# Fitting a minibinder to the helical face of FlbT

A phenylalanine sits on one helix of FlbT, the flagellar biosynthesis repressor of Hyphomicrobiales, offering an aromatic ring amid aliphatic, polar and charged neighbours. A 94-residue minibinder covers this patch with its second helix, while its first helix lies alongside.

The target sequence: MALKVELKPGEKLLVGNCIITNSDQRTRLYIDGRAPILREKDILTSDTAKTPAKRIYLAVQLMYIEDDISVAKDEYFALINDFTTAVPSSIEIVSQINNEILTGQLYKALKAAQRLIEYEQELVSHVSNRG

The starting binder: QRSSRSESREEAREQARRFVRIFQRSLNTAFERLASERDPDIRDFAEEVLRFQLRIYLQSAEGATDDEEVRREALRRVREIAEEFKRRLKEFQQ

Backbone model:
Amino acid sequence: MALKVELKPGEKLLVGNCIITNSDQRTRLYIDGRAPILREKDILTSDTAKTPAKRIYLAVQLMYIEDDISVAKDEYFALINDFTTAVPSSIEIVSQINNEILTGQLYKALKAAQRLIEYEQELVSHVSNRG
Amino acid sequence: QRSSRSESREEAREQARRFVRIFQRSLNTAFERLASERDPDIRDFAEEVLRFQLRIYLQSAEGATDDEEVRREALRRVREIAEEFKRRLKEFQQ
């Protein structure tokens, strides 16, 4: 089953170990295969992953891109141990990330890690608003 | 007010039951992967998940609710589940 991807002018797409950069017009692609695929907006780097939840996302992202959980396992567990100790209410989301990794659903694990980023942002917003 | 307090305790009980179900499901998933998976990297990850879950859920249960009776019951259930999994793991390893 082919994946349909629409790219804006200039938008980048990660496919496997390659980055595709769209040219100056909107393009529709159909991708057949099992390579990791990420849109530019969903890619974090060490420069942009500046919060604990974003660092967890980055670790999962590396597992997904490399199709290899061992490349980031130690860093991942150090990060989630610190995160859940500081934010015990996050355990349900972190458990979902773990379950998706355990079942080989690395893209779903990454989506769950995005939920953790959103949860973290919600918590930071509530603290900032308390005055 | 009395009605509000009764509803609040029942809400705390339901949250605690959901918490315990999630804990048990997470342990089952990790144990099944540890027991059946041939890839040592996945088995290592599953073992780390088991260790993580056993430690963190005890901490989370202690802080999960303000209702002392519901908290104590949740902790009891979490400990029972943890002991069951320790026995299953011991039997599996022989």
């Amino acid at each position: 089953m082919a994946l349909k991807v629409e790219l804006k002018p200039g938008e980048k797409l990660l496919v496997g170990n390659c980055i595709i950069t769209n040219s100056d017009q909107r393009t529709r692609l159909y991708i057949d295969g099992r390579a990791p695929i990420l849109r530019e907006k969903d890619i974090l780097t060490s420069d942009t992953a500046k919060t604990p939840a974003k660092r967890i996302y980055l670790a999962v992202q590396l597992m997904y891109i490399e199709d290899d959980i061992s490349v980031a396992k130690d860093e991942y567990f150090a990060l989630i141990n610190d995160f859940t100790t500081a934010v015990p209410s996050s355990i349900e989301i972190v458990s979902q990330i773990n379950n998706e990794i355990l079942t080989g659903q690395l893209y779903k694990a990454l989506k769950a890690a995005q939920r953790l980023i959103e949860y973290e942002q919600e918590l930071v917003s509530h603290v900032s608003n308390r005055g | 007010q009395r009605s509000s307090r009764s509803e609040s305790r029942e809400e705390a009980r339901e949250q605690a039951r959901r918490f315990v179900r999630i804990f048990q499901r997470s342990l089952n998933t990790a144990f099944e992967r540890l027991a059946s998976e041939r890839d040592p990297d996945i088995r290592d990850f599953a073992e780390e998940v088991l260790r993580f879950q056993l430690r963190i859920y005890l901490q989370s249960a202690e802080g999960a609710t303000d209702d002392e009776e519901v908290r104590r019951e949740a902790l009891r259930r979490v400990r029972e589940i943890a002991e069951e999994f320790k026995r299953r793991l011991k039997e599996f390893q022989q």

That phenylalanine is the target's F77. Every structure and binding effect here is computed, and none is measured. Substitutions are always in the binder, and each mutant is compared with its parent, the best design so far.

## Around the target's I69 and L102

Q: The binder's A30 (helix 1) grazes target L102, and its I42 (helix 2) brushes target I69 and L102. Is A30→M + I42→F predicted to bind more strongly or more weakly?

A: Much more weakly, and no reliable bound arrangement emerges. Both substitutions add bulk, so there may be too little room for one or both.

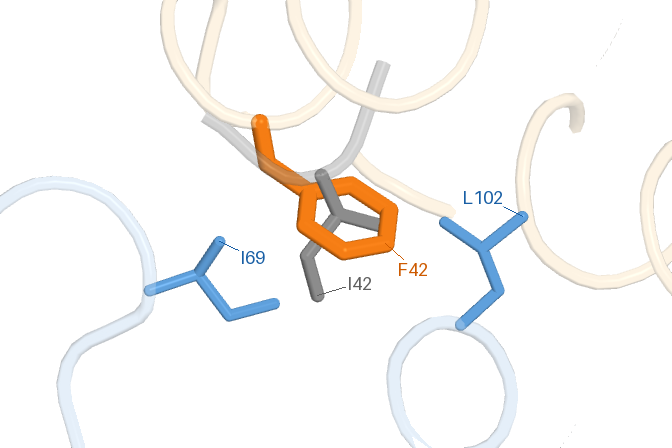
I42→F beside target I69 and L102, with the old side chain in gray, the new one in orange and target residues in blue. Only one of the repeated predictions is pictured each time, with dashes for its possible hydrogen bonds; a bond that most other predictions lack is treated as absent in the text.

Q: Binder R33 (helix 1) rests on target L102 and hydrogen-bonds to its backbone. Binder F45 (helix 2) nestles among target I69, K73, Y76, F77, I101 and L102. Does R33→K + F45→L improve the fit?

A: No, predicted binding worsens. K33 still meets target L102 but lacks the hydrogen bond, and L45 falls short of target Y76 and I101. Both substitutions are conservative, yet the shorter reach of either may matter.

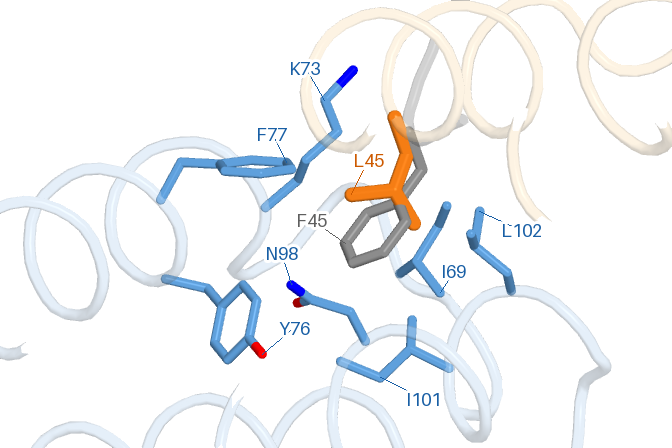
F45→L among target I69, K73, Y76, F77, I101 and L102.

Q: On binder helix 1, R18 forms a salt bridge with target E92, and S26 lightly touches target S95 and N99. Is R18→I + S26→L deleterious?

A: Yes, severely so in the prediction. L26 lies against target N99, but I18 finds no lasting partner, and binder F52 slips off target I91. Hydrophobic side chains may be a poor match for this polar stretch.

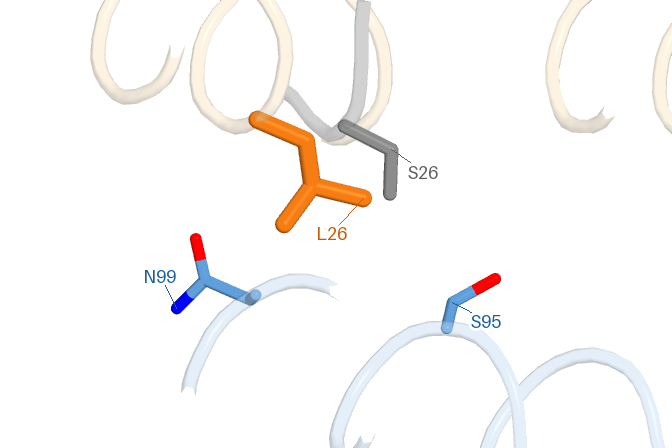
S26→L next to target S95 and N99.

Q: Binder F45 occupies the pocket between target I69, F77 and L102, while Y57, further along helix 2, leans on target I91. Which word suits the binding of F45→I + Y57→I, stronger or weaker?

A: Weaker, by a wide computed margin. The mutant cannot be placed on the target with confidence. Isoleucine is hydrophobic, but probably cannot replace the broad surface of a ring at one or both sites.

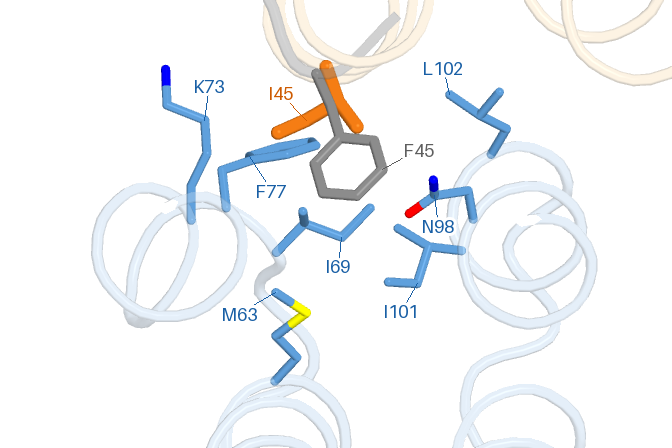
F45→I with target I69, K73, F77, I101 and L102.

Q: Next to the pocket-filling F45, binder A46 just reaches target L102. Does F45→H + A46→V improve complementarity?

A: No, modelled binding worsens sharply, leaving no dependable complex to inspect. Histidine keeps a ring, but a smaller and more polar one that may suit the pocket poorly. Valine, which is less comfortable in helices than alanine, could add to the cost.

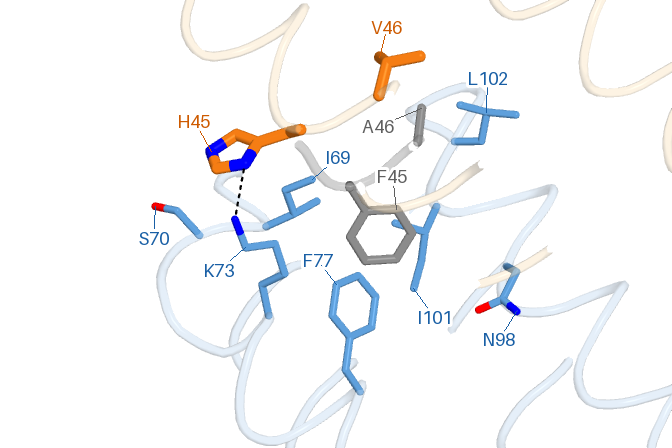
F45→H + A46→V near target I69, K73, F77 and L102.

## Around the target's F77

Q: On binder helix 2, F52 sits among target F77, I80, N81, T84, I91 and V94, and S60 skims target P88. Is F52→K + S60→T deleterious?

A: Yes, it is predicted to harm binding. K52 only grazes target N81, T60 brushes target P88 and I91, and binder Q53 loses its hydrogen bond to target S95. Binder D41 and D44 gain salt bridges to target K73, but these apparently cannot make up for vacating a largely hydrophobic pocket.

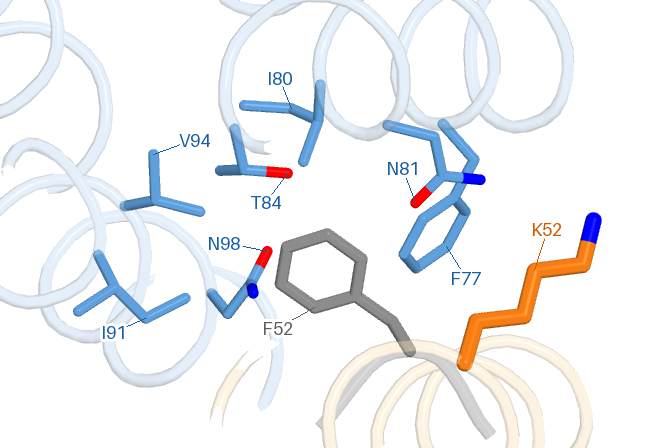
F52→K among target F77, I80, N81, T84, I91 and V94.

Q: Binder F45 counts target Y76 and F77 among its partners, whereas Q59, late in helix 2, hardly meets target T85. Does F45→T + Q59→Y bind more strongly or more weakly?

A: Far more weakly, by computation, with no trustworthy bound structure. Small, polar threonine probably leaves much of the pocket empty. That agrees with the other F45 mutants, though each carries a second substitution.

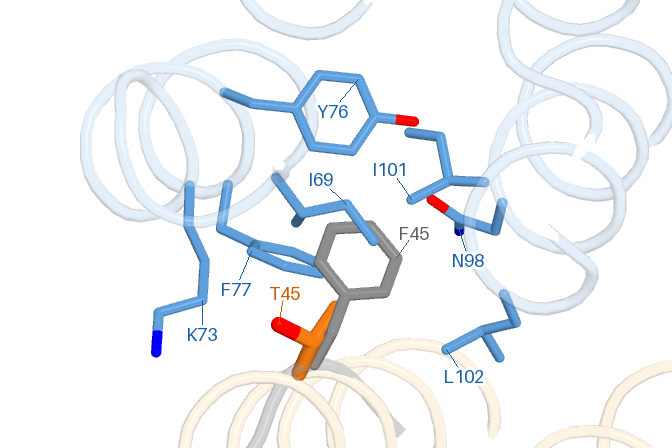
F45→T surrounded by target I69, K73, Y76, F77, I101 and L102.

Q: Binder R18 pairs with target E92, and binder E48 (helix 2) lies against target F77. Does R18→K + E48→I make a better match?

A: No, predicted binding falls steeply. K18 keeps the charge but scarcely reaches target E92. I48 contacts target K73 and F77, while binder F52 loses target T84 and V94. Disturbed packing at F52 may contribute, as may removing a negative charge near target K73.

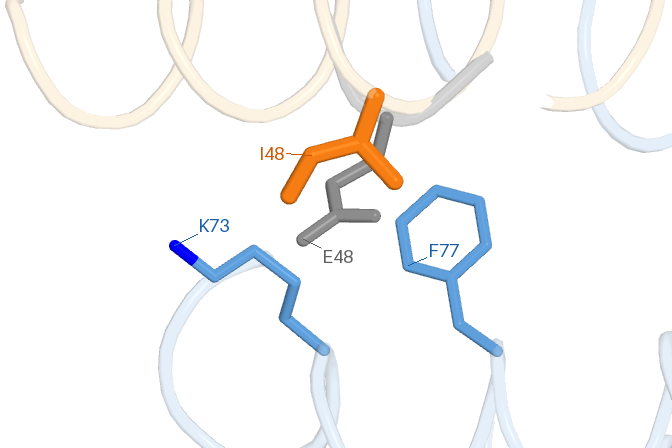
E48→I beside target K73 and F77.

Q: Binder R18 has its salt bridge to target E92, and binder A46 has only a glancing contact with target L102. Is R18→Y + A46→E harmful to binding?

A: Yes, it is modelled as deleterious. Y18 has no stable contact, and E46 presses against target L102, plausibly an awkward place for a charge. Binder I22, F52 and Q53 also lose their respective contacts with target E92, I91 and S95.

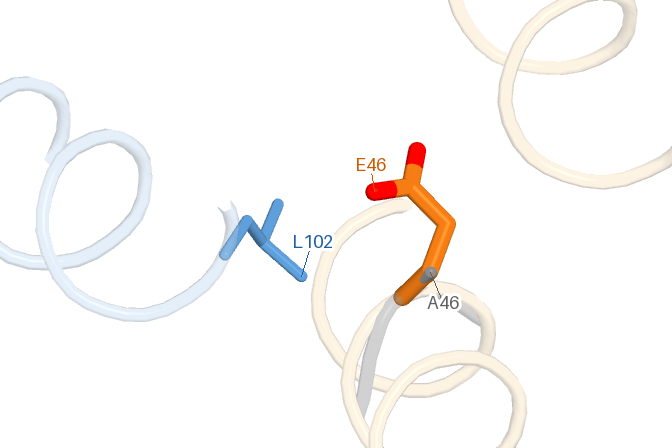
A46→E next to target L102.

Q: Binder V49, midway along helix 2, touches target F77, N98 and L102, while binder R18 bridges to target E92. Stronger or weaker: which describes R18→E + V49→A?

A: Neither; predicted binding is about equal, and the parent stays. E18 makes no steady contact, A49 keeps only target F77, and binder T29 gains target L102. The salt bridge seems dispensable here, unless the alanine offsets its loss, so it may not explain the earlier R18 results on its own.

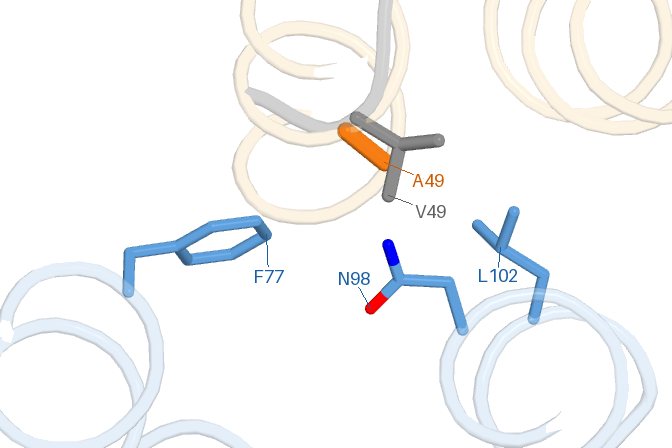
V49→A with target F77, N98 and L102.

Q: Binder R33 holds the backbone of target L102, a residue that binder V49 also touches. Does R33→Y + V49→A improve complementarity?

A: No, computed binding worsens. Y33 lies on target T103 instead, and A49 again meets only target F77. Binder F52 loses target I91, and binder Q53 its bond to target S95. Since A49 is tolerated in the previous mutant, suspicion falls on losing arginine's backbone hydrogen bond.

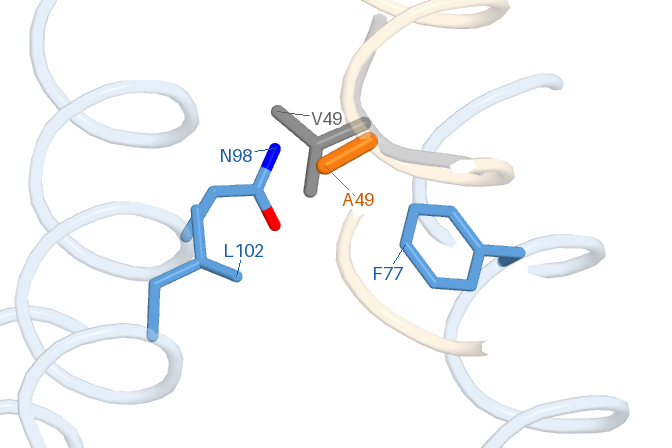
V49→A facing target F77, N98 and L102.

## Toward the target's T85 and P88

Q: Binder G63, far along helix 2, has no regular partner on the target, while binder V49 lies against target F77, N98 and L102. Is V49→A + G63→H deleterious?

A: No, it is predicted to be advantageous, and this mutant becomes the parent. H63 reaches target P88, A49 keeps target F77, and binder T29 picks up target L102. Laying a ring against proline plausibly extends the interface, and both substitutions may steady the helix, though neither is tested alone.

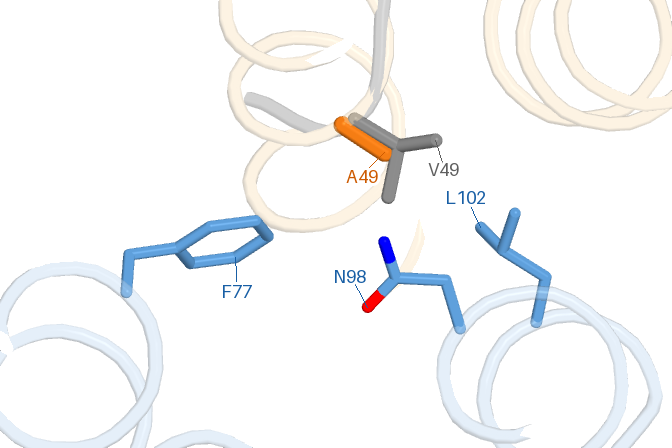
V49→A alongside target F77, N98 and L102.

Q: Binder F52 fills the hollow running from target F77 to V94, and binder Y57 rests on target I91. Is binding stronger or weaker with F52→M + Y57→D?

A: Much weaker, as modelled. M52 retains only target I80 and V94, D57 makes no lasting contact, and binder helix 1 loses contacts with target E92 and N99. Trading these rings for a flexible chain and a charge probably strips away too much hydrophobic packing.

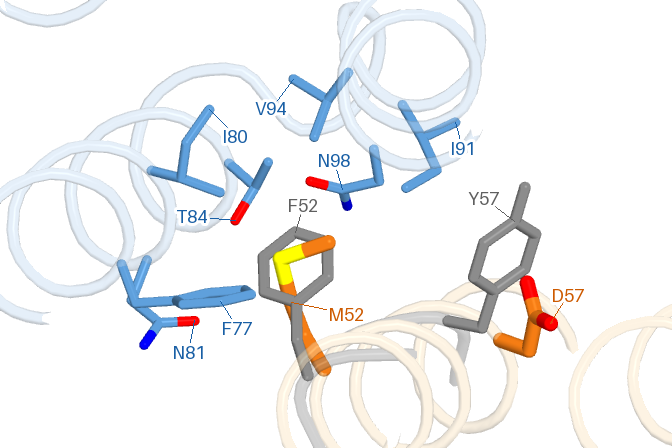
F52→M + Y57→D with target F77, I80, T84, I91 and V94.

Q: In the parent's helix 2, I56 leans on target I91 and Q59 only brushes target T85. Does I56→Q + Q59→H improve the fit?

A: Yes, predicted binding improves, and both substitutions are carried forward. Q56 hydrogen-bonds to target T84 and T85. H59 bonds to the backbone of target T85 and lies against that residue and P88. Binder F19 also gains target I91 and binder S60 gains target P88, although binder T29 leaves target N99. The threonines likely favor polar partners, but the credit cannot be divided between the substitutions.

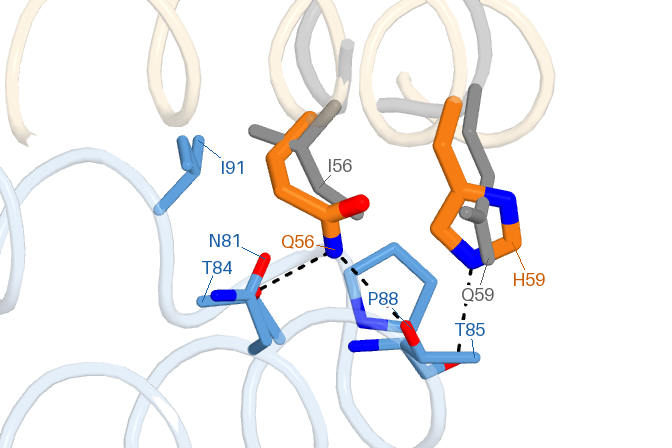
I56→Q + Q59→H near target T84, T85, P88 and I91.

## The target's N99 and the flanks of the site

Q: Binder S26 now hydrogen-bonds to target N99, and binder F52 remains in its hollow beside target I80 and V94. Is S26→G + F52→R deleterious?

A: Yes, and the computed loss is large. G26 merely skims target S95 and N99, and R52 keeps only target F77. Binder R55 and Q56 lose hydrogen bonds to target N81 and T85, respectively. Like lysine, arginine seems ill suited to the hollow, and glycine may loosen helix 1.

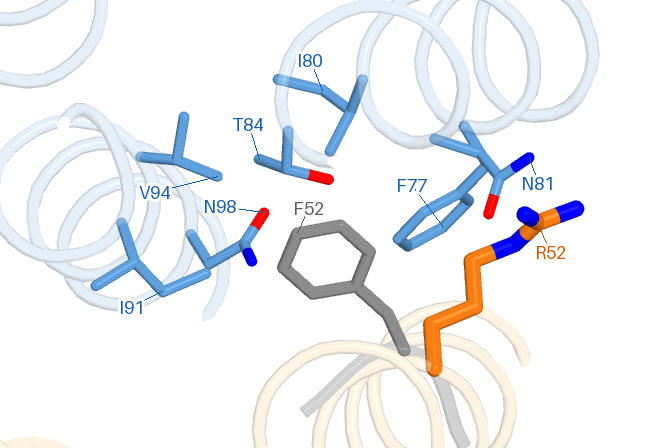
F52→R among target F77, I80, N81, T84, I91 and V94.

Q: Toward opposite ends of binder helix 2, D44 touches target K73 and H63 touches target P88. Which is it for D44→E + H63→D, stronger or weaker?

A: Neither; expected binding is about equal, so the parent is kept. E44 adds a salt bridge to target K73, D63 still meets target P88, and binder T29 regains target N99. Surface salt bridges often yield little because water competes for the charges, or the substitutions may cancel out.

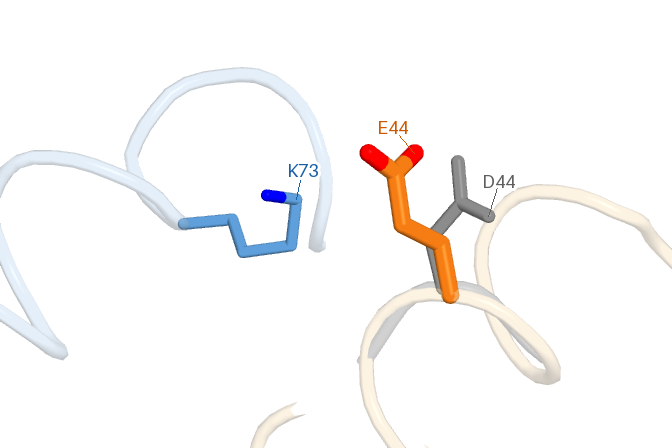
D44→E beside target K73.

Q: Binder I22 (helix 1) lies against target E92, and binder Q53 (helix 2) now only grazes target S95 and N98. Does I22→V + Q53→R improve complementarity?

A: No, predicted binding is far worse. Neither new residue holds a steady contact. Binder F19 loses target I91, binder D41 loses target S70, and binder R33 its bond to the target backbone. Such scattered losses suggest that the binder shifts, perhaps to accommodate the long arginine.

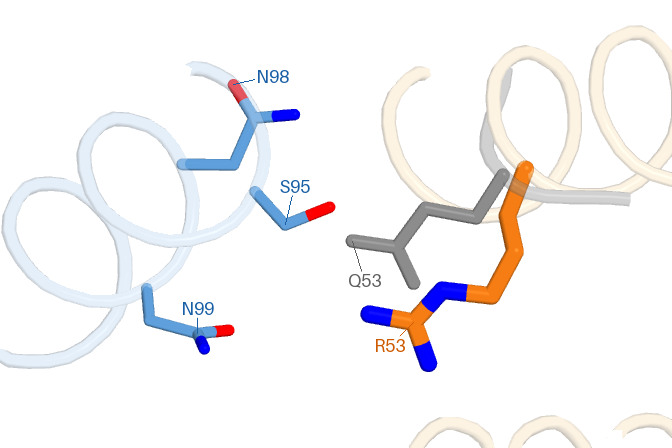
Q53→R near target S95, N98 and N99.

Q: Binder T29 (helix 1) rests on target L102. Binder S60 contacts target P88 and I91 and hydrogen-bonds to the proline's backbone. Is T29→I + S60→A deleterious?

A: No, it is modelled as advantageous, and both substitutions are kept. I29 spans target N99 and L102, while A60 stays against target P88 and I91 without the hydrogen bond. Isoleucine's larger nonpolar surface, alanine's preference for helices, or both may outweigh that loss.

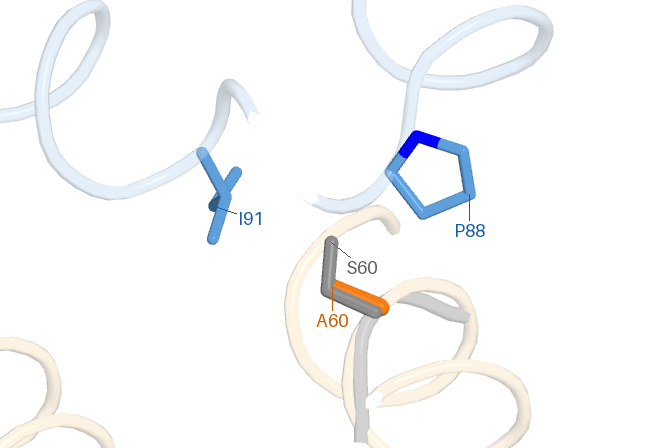
S60→A next to target P88 and I91.

## The whole interface

The best design carries T29→I + V49→A + I56→Q + Q59→H + S60→A + G63→H. It is predicted to bind far better than the starting binder, and its interface is modelled with confidence.

Its sequence: QRSSRSESREEAREQARRFVRIFQRSLNIAFERLASERDPDIRDFAEEALRFQLRQYLHAAEHATDDEEVRREALRRVREIAEEFKRRLKEFQQ

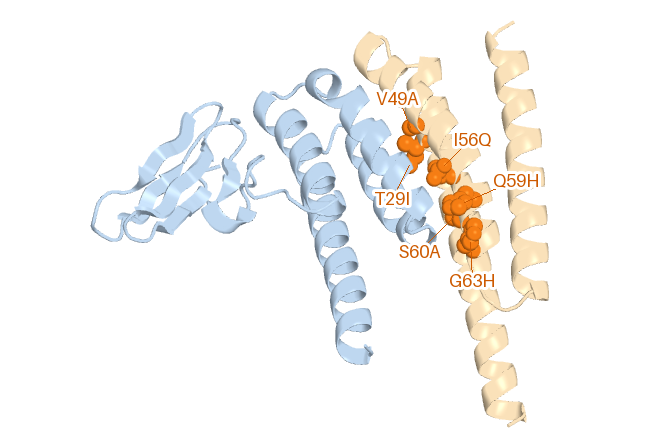
The final complex, with the target in pale blue, the binder in pale orange and side chains that differ from the start as orange spheres.

The predictions favor a binder anchored by phenylalanines on either side of the target's F77. Binder F45 fills the pocket toward target I69, I101 and L102, and binder F52 fills the one toward target I80, I91 and V94. Every mutant that replaces either ring, or binder Y57, fares worse, although always with a second substitution present. Between the anchors, alanine is enough at position 49.

Further along helix 2, the predictions favor hydrogen-bonding side chains, Q56 and H59, facing the target's T84 and T85, with a small A60 and a side chain at 63 that reaches target P88. On helix 1, they favor a hydrophobic I29 over target L102, R33 bonded to that leucine's backbone, and a small, polar S26 by target N99. The gains all come from paired substitutions, so individual contributions remain uncertain.

The changes to avoid, by these predictions, are smaller or charged side chains at the binder's anchors, added bulk at its positions 30, 42 and 46, and probably arginine at 53. Extra salt bridges to target K73 bring no evident computed benefit, while designs that keep the aromatic core and extend contact toward target T85 and P88 fare best.